Mutating a nanobody against a Nitriliruptor response regulator

The target is a response regulator transcription factor from Nitriliruptor.

Target sequence: MTRILIVEDDPHVAALVTGLLEFEGYEVVTAVDGLEGLFKVRNADVDAVVLDVMMPDIDGTRVLQQLLEEHDGSLPVPILVMTGSTLGARRCRELLGVRAVIDKPFDPEVLVERVREMLAAATDGPTS

Starting nanobody, numbered sequentially along its chain: EVQLVESGGGLVQAGGSLRLSCVASGIIKNLDFVAWYRQPPGNERDWVATIVGDVTQYADSVKGRFTVSRDNAKNTLYLQMNSLEPEDTATYYCWDFRTRIWGQGTLVTVSS

This is the structural model for those sequences.
Amino acid sequence: MTRILIVEDDPHVAALVTGLLEFEGYEVVTAVDGLEGLFKVRNADVDAVVLDVMMPDIDGTRVLQQLLEEHDGSLPVPILVMTGSTLGARRCRELLGVRAVIDKPFDPEVLVERVREMLAAATDGPTS
Amino acid sequence: EVQLVESGGGLVQAGGSLRLSCVASGIIKNLDFVAWYRQPPGNERDWVATIVGDVTQYADSVKGRFTVSRDNAKNTLYLQMNSLEPEDTATYYCWDFRTRIWGQGTLVTVSS
């Protein structure tokens, strides 16, 4: 079963995303901040991450940058970024591409579509 | 065996208000995983608002003007639309995520 990590400090947003993804048949694990998120990327055997970059204490873009540094410029798993910030969105689009970023508030069908896309690309993309 | 029926649309002047209803029946047992969408004439459907459990979320274009609510005893989802603008002109649909069922829609026309 595909396991998706949600990194989100707002419990209402976390509950919304969890409900959408569990309905689609994914197993969901959650983290309430970037440090817990990094720990779970490393330790909880997740297949993808949905990451809110507007968290207190640790900016979500720093989470992305740290994962890229640890993995020599690549990511260990696909990441979909949620953001309510124009500045954070621009940085994340530069790092991950435009389709890996979704604005908050979001159309729930768009969120589900983007998660499916990133998981499909992970199974097809590495093959030449 | 229609599962979702929208009503309450009509012609209204800019600045006015309307309240839409969406009555669910049949296999739709509750309204805790539902949304409102709208389709402007000649355009694609746009997301308006979502209810998932106790959580609501609104598109930026309607936030502060539109409010979703529900009455589970009547199995009815509501959309209260205030401060209507001509760009709110559309056919409004309710959507159930569980069954992937659309209603037939109710037309809202906002004249200037």

All structures and mutational effects described here are computed predictions, not measurements.

Trial 1 makes R100->K in the binder's CDR3, where arginine forms salt bridges with target E24 and E109 but lies near target R116. The mutation yields a binder predicted to be tighter than the starting design. Lysine keeps both bridges without approaching R116, which probably relieves repulsion between positive charges. This variant becomes the incumbent, the best design so far and the basis for further mutation.

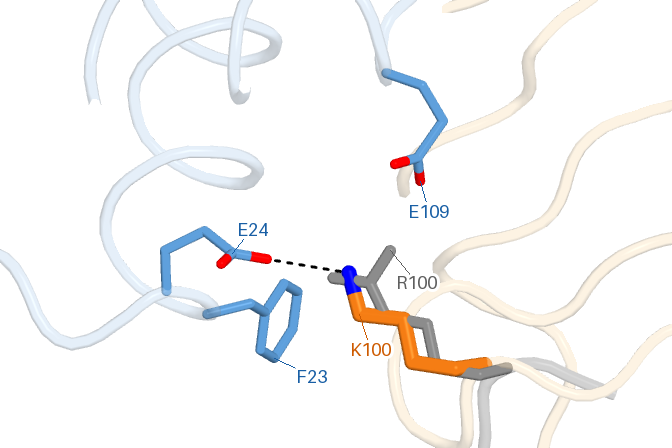
R100->K beside target F23, E24 and E109, with the old side chain gray, the new one orange and target residues blue. Only one of the repeated predictions is pictured each time, with dashes for its possible hydrogen bonds; some don't hold up in repeat predictions, and the text doesn't count them.

Trial 2 makes R98->K at a CDR3 position resting against target F23. The variant's predicted grip is no tighter or looser than before. Lysine meets the same ring, suggesting that either long side chain serves. The incumbent stands.

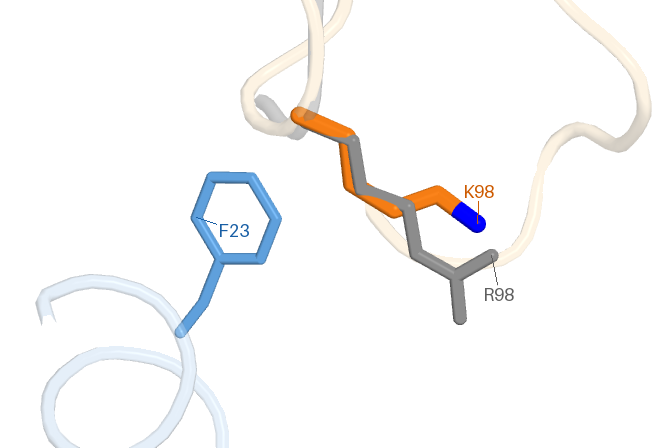
R98->K beside target F23.

Trial 3 makes K29->G in CDR1, where lysine has no steady contact with the target. This form is predicted to perform on a par with the incumbent and is set aside. Glycine makes no contact either, and a new one between binder Q57 and target F106 brings no evident benefit.

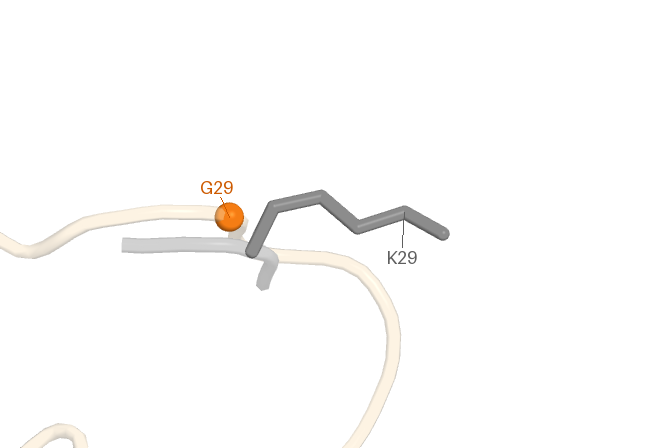
K29->G, with no target residue close enough to draw.

Trial 4 combines F33->L + T50->P + F97->T, one in each CDR. F33 lies against target G19 and F23, T50 grazes target L16 and P108, and F97 meets target L20, F23 and E109. Predicted binding deteriorates sharply, and the incumbent stands. The variant cannot be placed reliably on the target. Losing two aromatic rings may strip away hydrophobic contact, and proline may distort the backbone, but these effects cannot be separated.

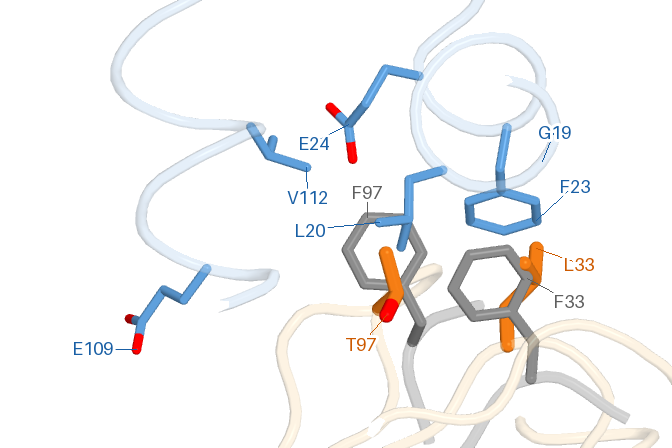
F97->T and F33->L with target G19, L20, F23, E24, E109 and V112.

Trial 5 makes F33->Y + F97->W + R98->F, changing three residues that all touch target F23. The binder is expected to show a large loss in affinity, so none is kept. No dependable binding arrangement emerges, perhaps because the bulkier rings crowd one another against the target helix.

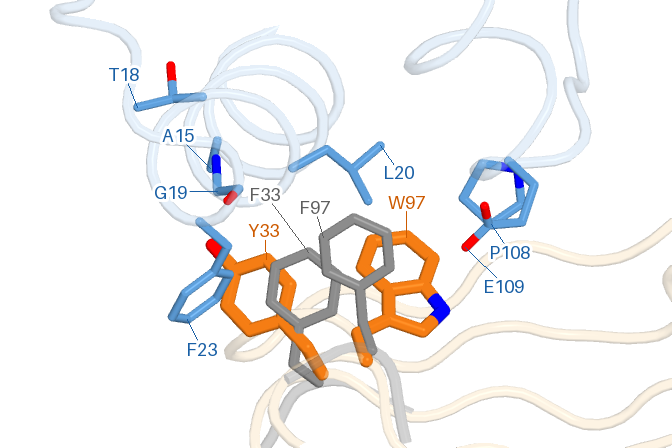
F97->W and F33->Y, laid onto the earlier pose, with target A15, T18, G19, L20, F23, P108 and E109.

Trial 6 makes F33->D alone, replacing the ring that covers target G19 and F23. With aspartate in place, the binder is predicted to underperform the incumbent by far, and the mutation is dropped. Its position on the target becomes uncertain. A short, charged side chain probably cannot cover this nonpolar patch, and burying it would cost favorable contacts with water.

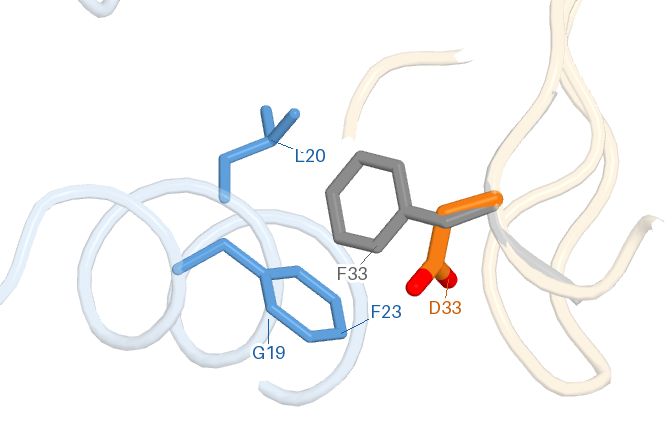
F33->D, laid onto the earlier pose, with target G19, L20 and F23.

Trial 7 combines F33->Y + V55->I + Y58->F. F33 contacts target G19 and F23, while in CDR2, V55 meets target H12 and Y58 brushes target P105. The set yields a binder predicted to be equivalent to the incumbent, which stays. Y33 retains only the F23 contact, and I55 and F58 behave like their predecessors. Tyrosine thus seems tolerable at 33, shifting suspicion in trial 5 toward the CDR3 mutations.

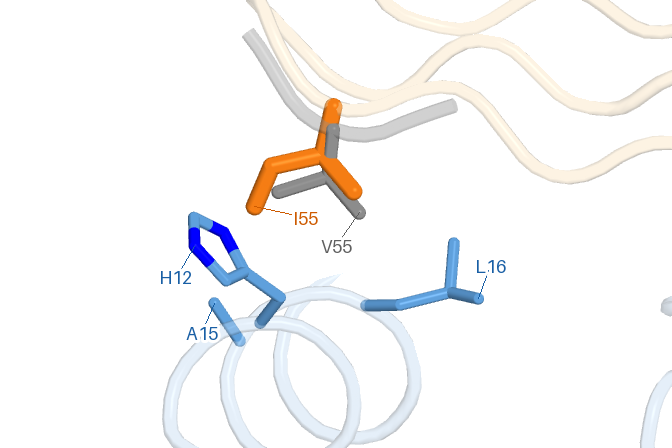
V55->I with target H12, A15 and L16.

Trial 8 makes Q57->E + R98->K + K100->R. Q57 in CDR2 lies against target L16 and P105 and hydrogen bonds to the backbone of target F106. R98 touches target F23, and K100 pairs with target E24 and E109. The variant's predicted grip is much looser, and it is discarded. No credible complex is found. Glutamate is a plausible cause, since it adds charge beside nonpolar residues and lacks glutamine's hydrogen bond donor, but it is not tested alone.

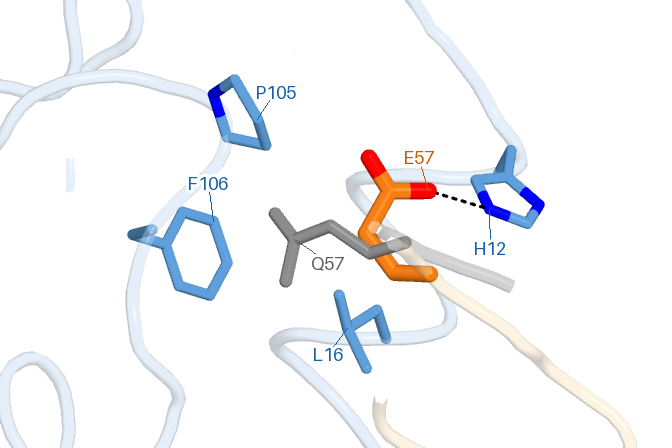
Q57->E with target H12, L16, P105 and F106.

Trial 9 combines V52->I + F97->M + K100->R. On the target, V52 of CDR2 touches L16, F97 meets L20, F23 and E109, and K100 bridges E24 and E109. This form is predicted to perform worse than the incumbent and is not retained. I52 adds target L20, M97 contacts target L20 and P108, and R100 bridges only E24. Binder V55 and Q57 also gain contacts, so more contact need not mean a better design. The return to arginine may contribute, as trial 1 suggests.

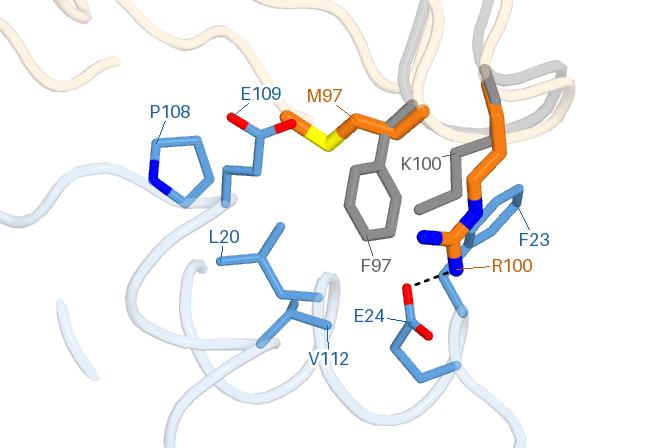
F97->M and K100->R with target L20, F23, E24, P108, E109 and V112.

Trial 10 makes V52->A + D54->N + R98->K. V52 rests on target L16, D54 in CDR2 has no steady partner, and R98 meets target F23. Predicted binding improves, and all three enter the incumbent. A52 now only grazes L16, N54 remains free, and K98 keeps F23. These contacts do not explain the gain. Since R98->K was neutral alone, the CDR2 changes may matter, possibly by removing a negative charge near an acidic target.

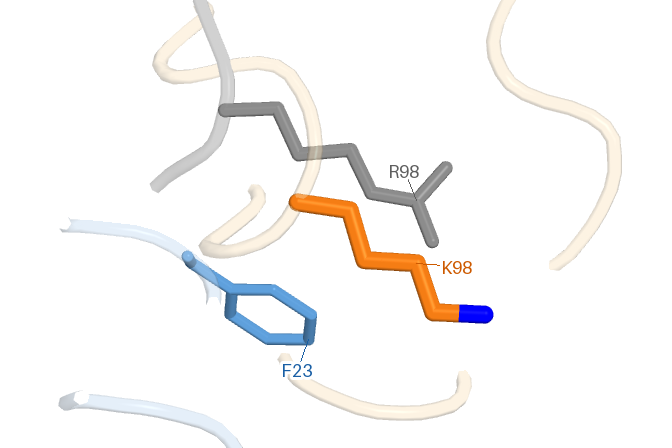
R98->K beside target F23.

Trial 11 makes F97->I, replacing a ring that now touches target L20, F23 and P108. The binder is expected to gain affinity over the incumbent, and the mutation is carried forward. Isoleucine keeps L20 and P108 while giving up F23. A compact, branched hydrophobic group may fit better between these two target helices.

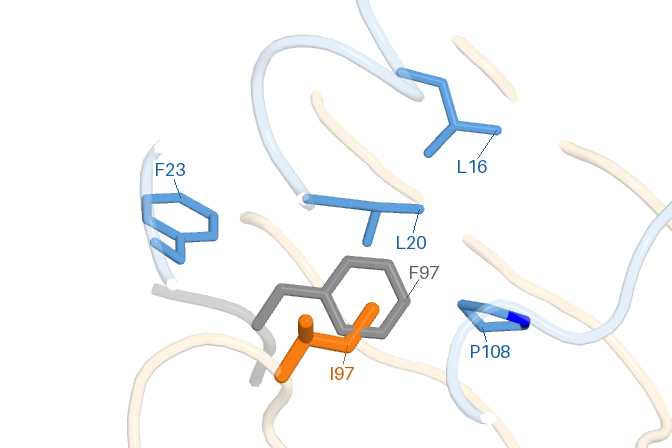
F97->I with target L16, L20, F23 and P108.

Trial 12 repeats K29->G, with the lysine still lacking a target partner. With glycine in place, the binder is predicted to match the incumbent, which is unchanged. Glycine again contacts nothing on the target, consistent with a position outside the interface.

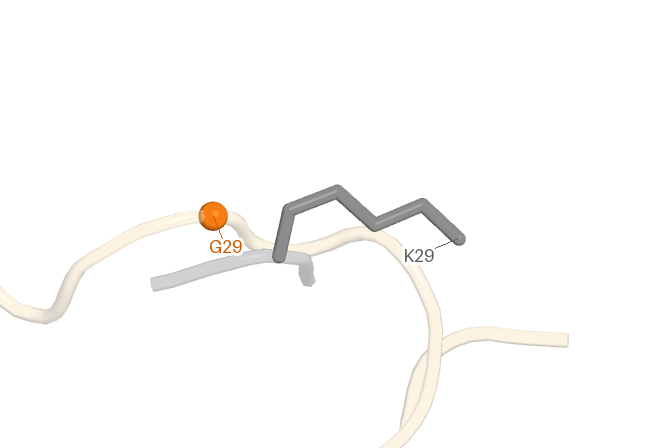
K29->G, with no target residue near enough to show.

Trial 13 combines K29->G + V34->M + T99->R, at CDR1 and CDR3 positions without steady target contacts. The set yields a binder predicted to be tighter, which becomes the incumbent. The new side chains make no steady contact either, but binder W95 gains a hydrogen bond to target E109 as binder Y37 loses one to that residue's backbone. The benefit is probably indirect, and the neutral results for glycine alone point toward M34, R99 or the combination.

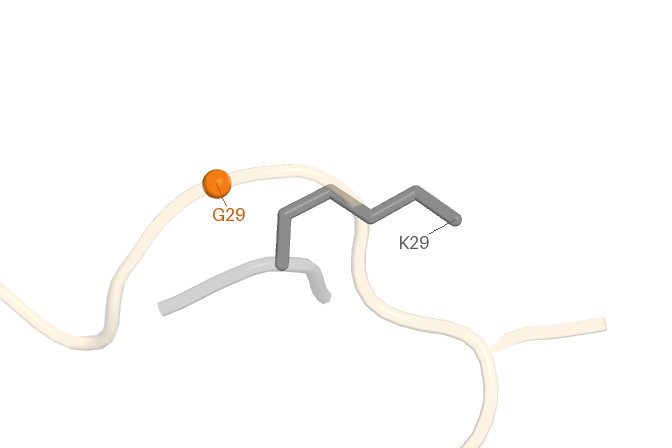
K29->G, with the old binder laid onto the new pose and no target residue close enough to draw.

Trial 14 makes K100->R alone, where lysine now bridges only target E24. The variant's predicted grip is far looser, so lysine stays. Arginine reaches target E24, E109 and F23, but again approaches target R116, and binder F33 loses its contact with F23. Repulsion and disturbed packing seem to outweigh the extra salt bridge.

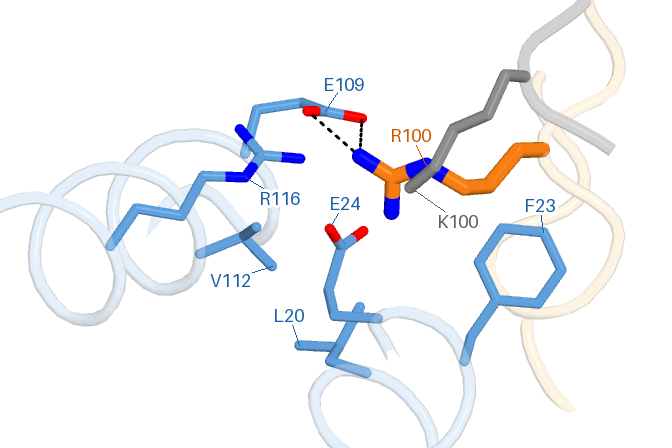
K100->R with target L20, F23, E24, E109, V112 and R116.

Trial 15 makes K100->H, replacing the same partner of target E24. This form is predicted to perform far worse than the incumbent and is dropped. Histidine rests on target F23 and forms no salt bridge, probably because it is shorter and mostly uncharged. Binder F33 shifts from target G19 and F23 to A15, and binder W95 loses its hydrogen bond. New contacts from binder Y37 and R45 to target E109 evidently do not compensate.

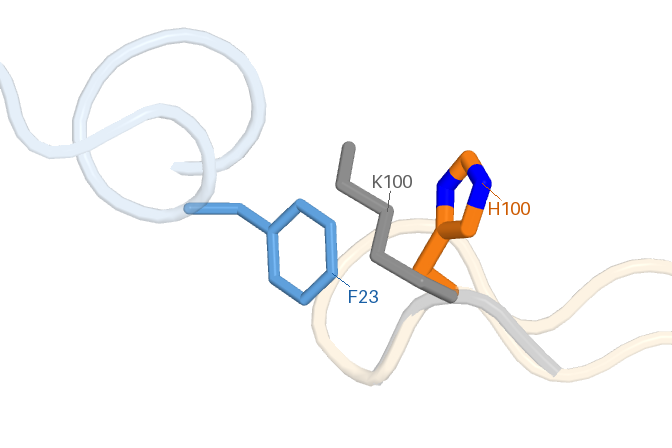
K100->H beside target F23, with the old binder laid onto the new pose.

Trial 16 makes Q57->M + W95->I + K98->W. On the target, Q57 touches L16 and P105 and bonds to the F106 backbone, W95 bonds to E109, and K98 meets F23. Predicted binding deteriorates greatly, and the incumbent stands. The variant has no reliable placement. Removing two hydrogen bonding side chains while adding bulk beside F23 could explain this, though no single mutation can be blamed.

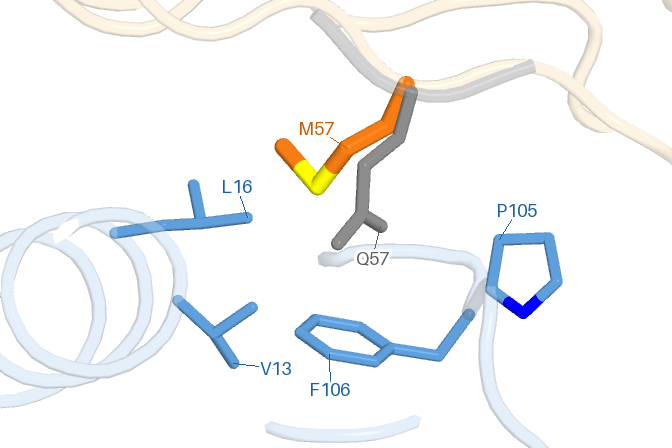
Q57->M, laid onto the earlier pose, with target V13, L16, P105 and F106.

The best design overall comes from trial 13 and carries K29->G + V34->M + V52->A + D54->N + F97->I + R98->K + T99->R + R100->K. It is predicted to bind far better than the starting nanobody, with moderate confidence in the modelled interface.

Final sequence: EVQLVESGGGLVQAGGSLRLSCVASGIIGNLDFMAWYRQPPGNERDWVATIAGNVTQYADSVKGRFTVSRDNAKNTLYLQMNSLEPEDTATYYCWDIKRKIWGQGTLVTVSS

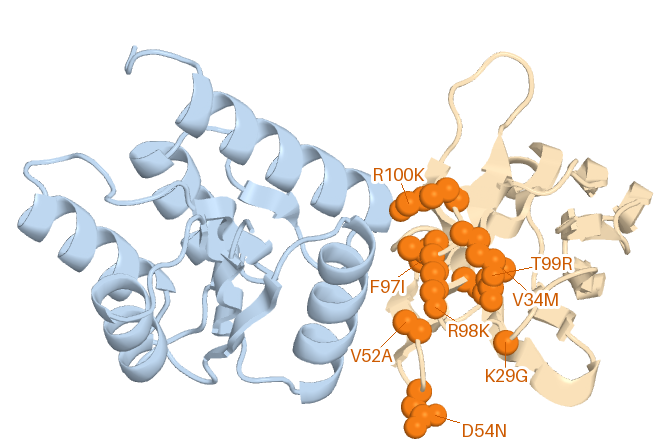
The final complex, with the target pale blue, the binder pale orange and side chains that differ from the start as orange spheres.

The predictions favor a binder that covers the target's nonpolar helix face at L16, G19, L20 and F23, using an aromatic ring at 33, isoleucine at 97 and lysine or arginine at 98. At 100 they favor lysine, paired with target E24. Along target P105 to E109, they retain hydrogen bonds from binder Q57, W95 and framework Y37, with packing from framework W47, although Y37 and W47 are never varied and the other two change only in combinations. Valine or isoleucine at 55 covers target H12. The predictions disfavor aspartate at 33 and arginine or histidine at 100. Less certainly, they argue against replacing Q57 or crowding larger rings around target F23.